# Interface edits in a minibinder against an Activator of Hsp90 ATPase homolog 1-like protein

The target is an Activator of Hsp90 ATPase homolog 1-like protein from Thermoactinomycetaceae, possibly a single domain of it. The site combines a helical surface bearing small, acidic and aromatic side chains with a neighbouring nonpolar loop.

Target sequence: MAETYSLRLLRGRTKNRIVVIPFEEAWLSLEMPGPFNLKSWSVTVTGIEASGAEFLDNCYYYGDRTLTLEMETSGGKRLGGTVRIRSVAVGPQARAVFDGAGFLDGFESL

Starting 76-residue minibinder: SFEEFAIAFAPQADDPEMRHLLRLFRRILRRMREVEAAAAAGEASSEEEREEIRPLRRRALYVMEWMLYKRRKRQQ

Modelled complex:
Amino acid sequence: MAETYSLRLLRGRTKNRIVVIPFEEAWLSLEMPGPFNLKSWSVTVTGIEASGAEFLDNCYYYGDRTLTLEMETSGGKRLGGTVRIRSVAVGPQARAVFDGAGFLDGFESL
Amino acid sequence: SFEEFAIAFAPQADDPEMRHLLRLFRRILRRMREVEAAAAAGEASSEEEREEIRPLRRRALYVMEWMLYKRRKRQQ
Repeated sequence: MAETYSLRLLRGRTKNRIVVIPFEEAWLSLEMPGPFNLKSWSVTVTGIEASGAEFLDNCYYYGDRTLTLEMETSGGKRLGGTVRIRSVAVGPQARAVFDGAGFLDGFESL
Repeated sequence: SFEEFAIAFAPQADDPEMRHLLRLFRRILRRMREVEAAAAAGEASSEEEREEIRPLRRRALYVMEWMLYKRRKRQQ
């Protein structure tokens, strides 16, 4: 079973920095084979502003592609976890996809 | 050329968003120069260089398109 949650806030954390990533749209996607079993999760972000795109592009091409995401759903639920950047595309509709690389903190509150 | 574009565009990058884009663009151009210098010194195979250069050139074009898009929106 797949579920999606729209996001209203996204921050990226590396050991050196915390960066707010402003966007037009973002989603948290969950794969749940059972009601208490989270198999995997991912985050998709579109319409990323230049500051966020620069940060993510640097992480992807010049870093280790790993960071902690802190996010808030449109319903106000706070979640976070370590991710690996799957892709970053710069341009007028900059986008990024993140694969969850461990626990999703706050998953139980959804 | 990309370098000529960066030089011509720099006086117009007077807000934080444009400065972020120009910085991103210049970093891509710097990497392209490094790859080209390595090729001139005979340090890399031509096939590997072509593969690395093509994605870099594509990224540079997308960022340039982004800068032009933002400039157009600012003028409206």

Binder helix 2 runs along target A50, S51, E54, D57, N58 and Y62. Binder helix 3 reaches target D57 and Y61 and covers the loop containing V90, G91, P92 and A94. All structures are predictions, and each outcome comes from comparing computed interfaces rather than from measurement.

## Variant 1

If L61→A is made in this binder, predicted binding stays about the same, and the starting design remains the running best. Neither side chain at this helix 3 position makes steady contact with the target, which probably explains the tolerance.

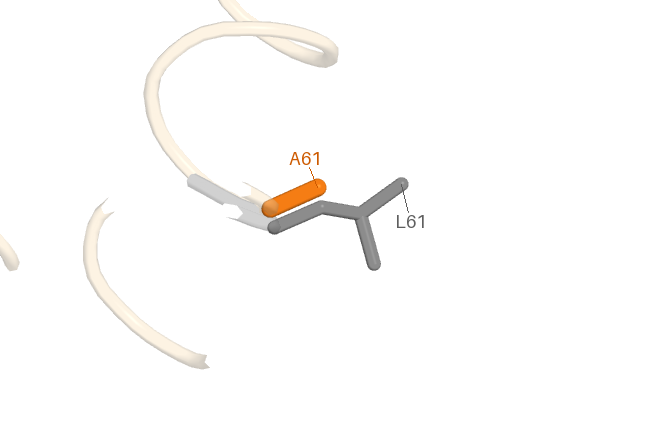
Binder edit L61→A, with the old side chain gray and the new one orange; target residues, blue in close-ups, are too distant to appear here. These views use one predicted model apiece and draw its polar contacts as dashes; the discussion ignores those that don't recur across predictions.

## Variant 2

For the E65→D variant, the computed result is parity with the running best, and the edit is not kept. Binder E65, on helix 3, rests against target P92, whereas the shorter aspartate has no steady partner. That contact appears to contribute little.

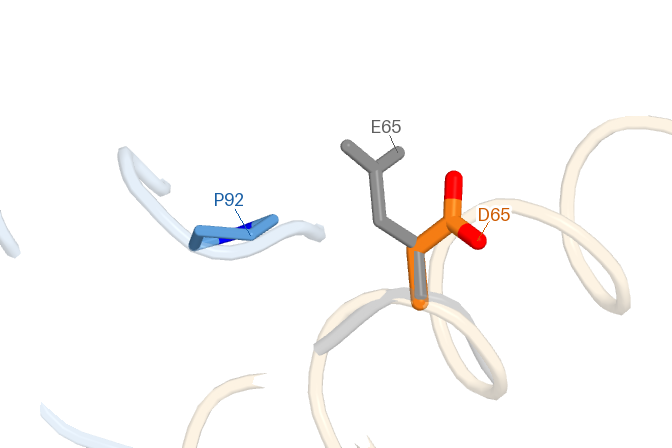
Binder edit E65→D beside target P92.

## Variant 3

With R23→G/E65→A/Y69→R, the modelled complex seems more loosely bound, and the edits are dropped. Glycine on helix 2 gives up the salt bridge from binder R23 to target E54, although binder R27 forms one instead. On helix 3, A65 leaves target P92 while R69 still touches it. Glycine may also weaken its helix, but no edit is isolated here.

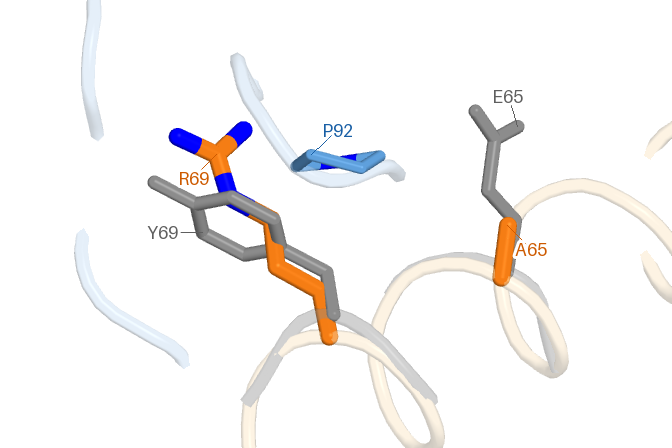
Binder edits Y69→R/E65→A beside target P92.

## Variant 4

If R59→I/Y62→S/Y69→M is introduced on helix 3, predicted binding stays roughly put, so the running best stands. Binder I59 loses arginine's salt bridge to target D57 and its contact with Y61. Binder S62 hydrogen-bonds to the backbone of target V90, and M69 stays against target P92. New salt bridges may compensate: binder R27 pairs with target E54 and D57, and binder R31 with D57.

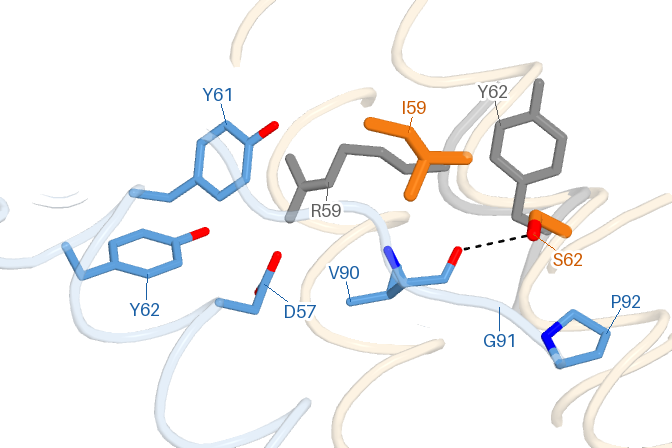
Binder edits Y62→S/R59→I with target D57, Y61, Y62 and V90 to P92.

## Variant 5

For R31→H/E65→W, the predicted result is a gain in binding, and this variant becomes the running best. On helix 2, R31 only grazes target Y62, whereas histidine lies against it and forms a hydrogen bond. Binder W65 keeps the contact with target P92, offering proline a broad aromatic face. Either ring could account for the gain.

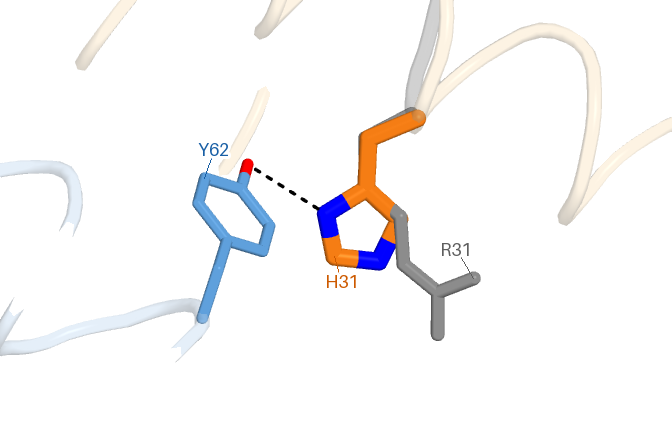
Binder edit R31→H beside target Y62.

## Variant 6

With E17→S, the modelled complex seems more tightly bound, and the edit is carried forward. Both side chains at this helix 2 position only brush target A50, and binder L24 loses contact with target V90, so the contacts do not explain the gain. Removing a negative charge near an acidic surface may help.

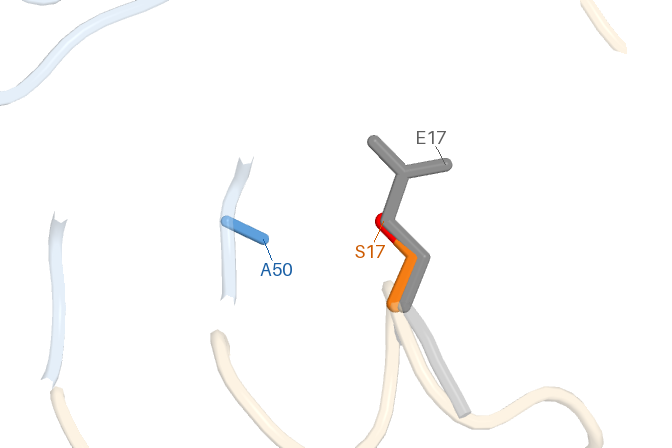
Binder edit E17→S beside target A50.

## Variant 7

If W66→V is made, predicted binding falls sharply, and the edit is rejected. Binder W66, on helix 3, spans both parts of the site, touching target E49, A50, A53, V90, G91, P92 and A94. The valine variant cannot be placed reliably on the target, plausibly because a small branched side chain cannot fill the space of an indole ring.

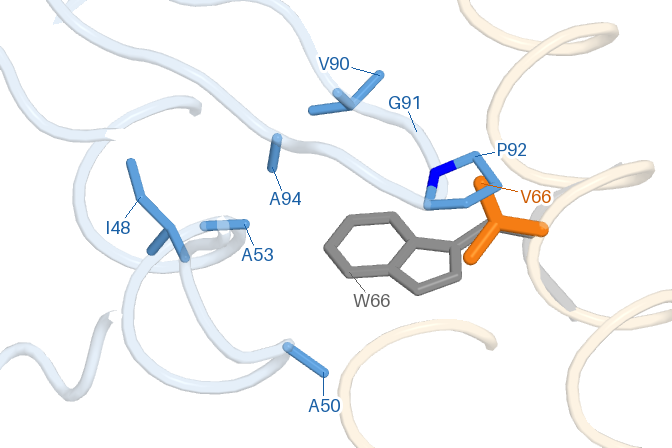
Binder edit W66→V, overlaid on the earlier pose, with target I48, A50, A53, V90 to P92 and A94.

## Variant 8

For R27→K/R59→I, the computed result is a large loss relative to the running best, which is retained. Binder R27 ordinarily lies against target N58 and Y62, and binder R59 pairs with target D57; the variant has no dependable binding arrangement. R59→I is tolerated in variant 4, but the two arginines that reach D57 there are both replaced here, which may explain the difference.

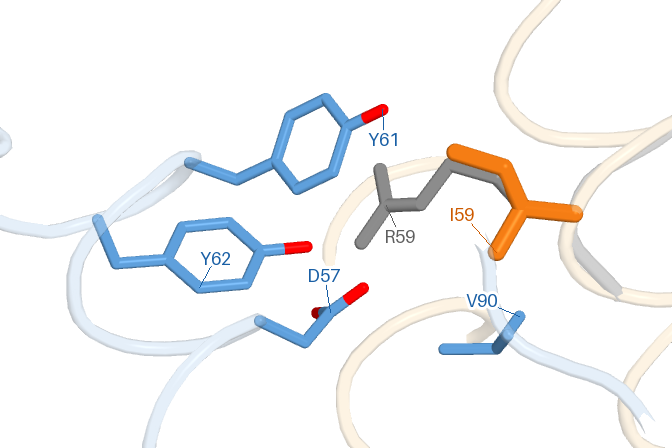
Binder edit R59→I, overlaid on the earlier pose, with target D57, Y61, Y62 and V90.

## Variant 9

With L21→I/R27→Q on helix 2, the modelled complex seems far more loosely bound, and neither edit is kept. Binder I21 still touches target A50, while Q27 meets target Y62 and hydrogen-bonds to N58. However, binder W66 loses target E49 and A94, and binder R23 no longer lies against target E54. The lost positive charge or a β-branched residue within the helix could be responsible.

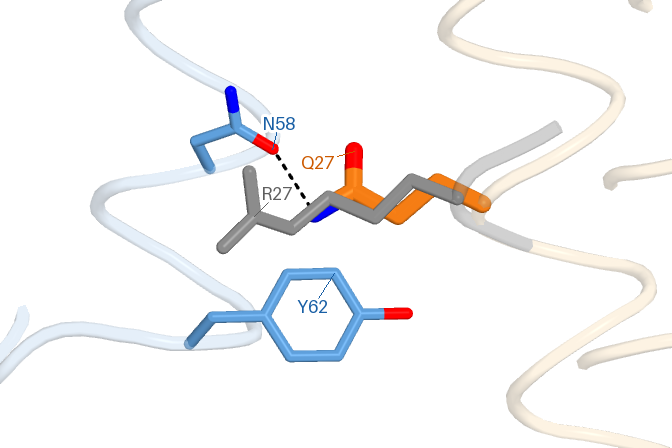
Binder edit R27→Q with target N58 and Y62.

## Variant 10

If R23→L/I28→K is made on helix 2, predicted binding drops steeply, and the pair is discarded. Leucine cannot reproduce the salt bridge to target E54, and lysine puts a charge where isoleucine skims target Y62. No trustworthy placement emerges, and the two effects cannot be separated.

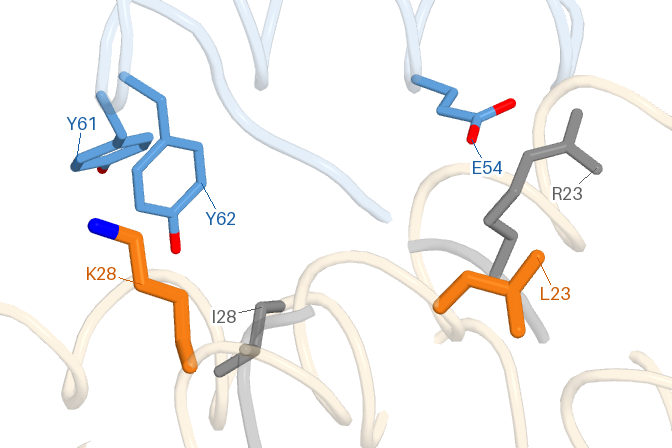
Binder edits R23→L/I28→K, overlaid on the earlier pose, with target E54, Y61 and Y62.

## Variant 11

For R27→M/R59→N/W66→M, the predicted result is a large loss of binding, leaving the running best unchanged. The edits remove the arginines facing target D57, N58, Y61 and Y62, together with the ring beside the target loop. The binder's position becomes uncertain, and any of the three edits may contribute.

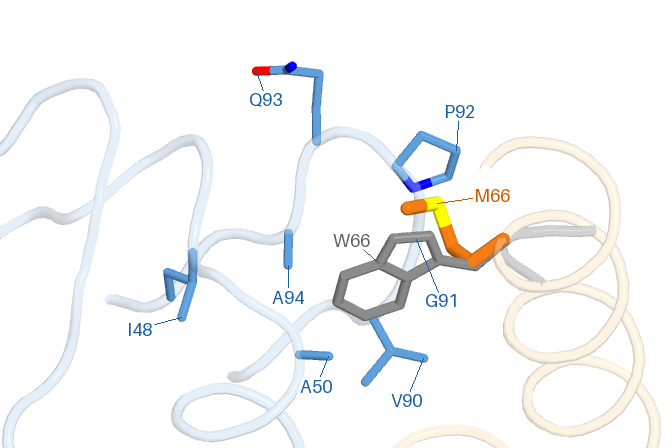
Binder edit W66→M, overlaid on the earlier pose, with target I48, A50 and V90 to A94.

## Variant 12

With W66→Y, the modelled complex seems much more loosely bound, so tryptophan stays. Tyrosine is aromatic, yet it too yields no reliable placement. The space between target A50 and the loop around P92 appears to need the size and shape of the fused rings.

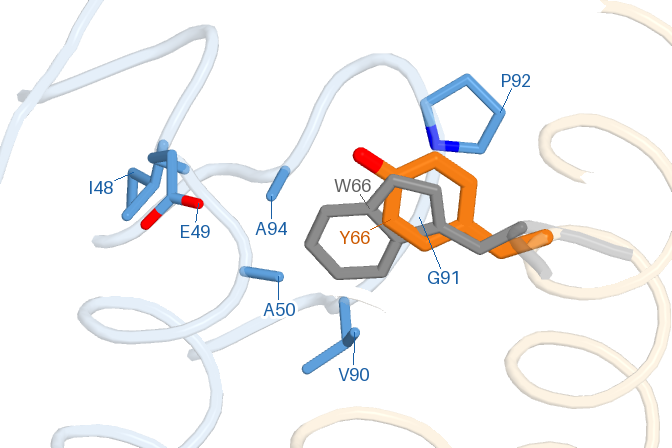
Binder edit W66→Y with target I48 to A50, V90 to P92 and A94.

## Variant 13

If R59→N is made alone, predicted binding goes down sharply, and arginine is retained. Asparagine touches target V90 but loses both the salt bridge to D57 and the contact with Y61. A new hydrogen bond from binder R27 to target N58 does not make up for this. Arginine's reach and charge probably both matter in this background.

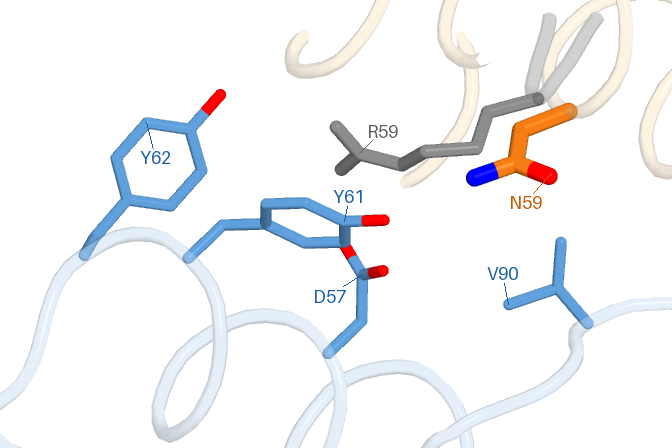
Binder edit R59→N with target D57, Y61, Y62 and V90.

## Variant 14

For H20→N/R59→K/V63→A, the computed result is a large loss, and the variant is set aside. In the running best, H20 on helix 2 touches target A50 and S51 and hydrogen-bonds to E54, while V63 on helix 3 meets target V90. The variant cannot be positioned with confidence. Lysine preserves the charge at binder position 59, but the two accompanying edits leave its adequacy unresolved.

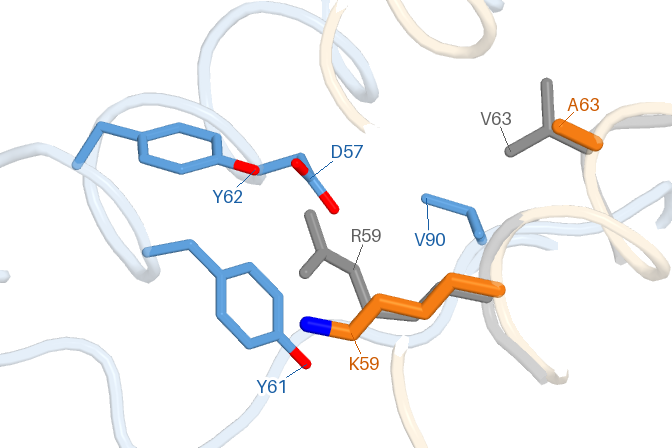
Binder edits R59→K/V63→A, overlaid on the earlier pose, with target D57, Y61, Y62 and V90.

## Variant 15

With I28→H, the modelled complex seems about as tightly bound, and the edit is not adopted. Where isoleucine hardly reaches the target, histidine hydrogen-bonds to target D57 and Y62 and lies against Y61 and Y62. Among other shifts, binder H31 loses its hydrogen bond to target Y62 and binder R27 leaves target N58, so gains and losses may cancel.

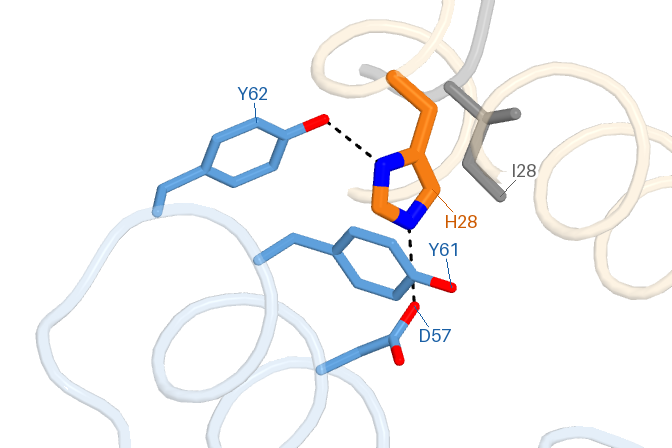
Binder edit I28→H with target D57, Y61 and Y62.

## Variant 16

If H20→R/R27→K is introduced, predicted binding falls a long way, and the running best stands. Binder R20 forms a salt bridge with target E54 but leaves A50 and approaches target R17, where like charges may repel. Binder K27 hydrogen-bonds to target N58 and still touches Y62, while binder R23 no longer rests against target E54. Either edit could drive the loss.

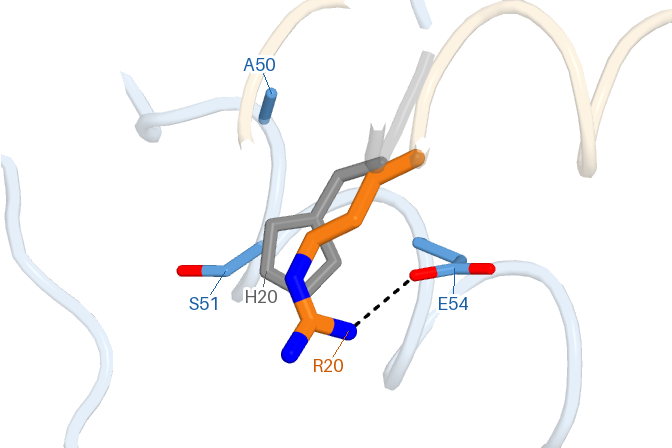
Binder edit H20→R with target A50, S51 and E54.

## Variant 17

For Y62→A/W65→E/Y69→E, the predicted result is a gain over the running best, and all three helix 3 edits are kept. Binder A62 still touches target V90, E65 and E69 both meet target P92, and binder L24 regains target V90. Less bulk may let the helices settle against the loop, though no single edit can be credited. Tryptophan at binder position 65 appears dispensable in this combination.

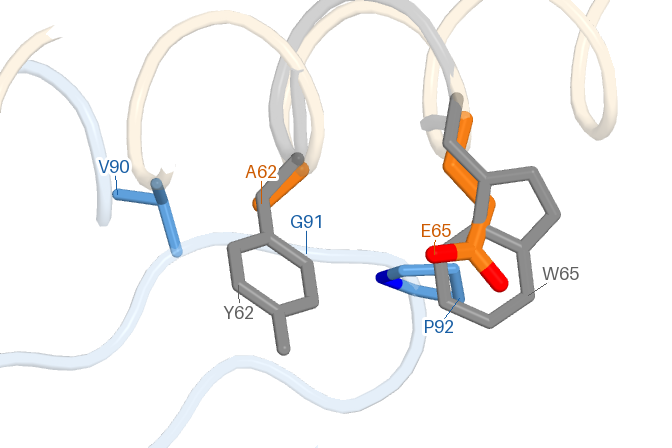
Binder edits Y62→A/W65→E with target V90, G91 and P92.

## Final design and target preferences

Variant 17 is the overall best. It carries E17→S/R31→H/Y62→A/Y69→E, with position 65 back at its original glutamate. Its interface is modelled with confidence, and its predicted binding is far better than that of the starting design.

Final sequence: SFEEFAIAFAPQADDPSMRHLLRLFRRILRHMREVEAAAAAGEASSEEEREEIRPLRRRALAVMEWMLEKRRKRQQ

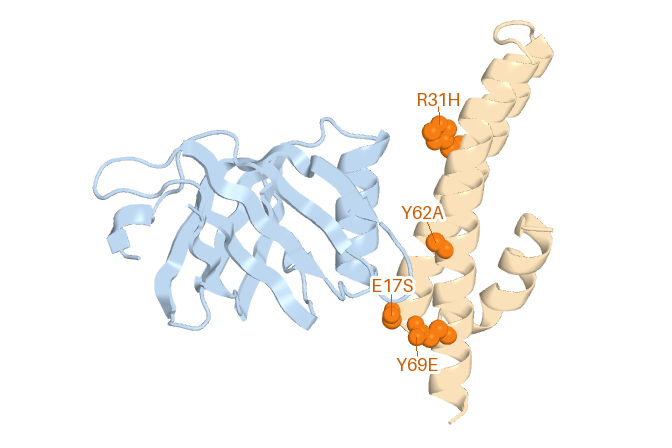
The whole final complex, with the target pale blue, the binder pale orange and side chains that differ from the start as orange spheres.

The predictions most clearly favor two binder residues, both supported by single edits: W66 between the target's helical surface and loop, and R59 against target D57 and Y61. They also favor keeping binder H20 and R23 at target E54, and binder R27 at target N58 and Y62, although that evidence comes from combined edits. Binder L21, L24 and V63 supply nonpolar contacts around target A50 and V90, but none is tested alone.

Around this core, the predictions favor serine over glutamate at binder position 17. As parts of combined edits, they favor binder H31 facing target Y62, a small side chain at binder position 62, and glutamates beside target P92. They argue against shrinking W66, removing interface arginines without another partner for the target's acidic residues and, more tentatively, placing positive charge near target R17. Extra contacts need not improve predicted binding when they displace existing ones.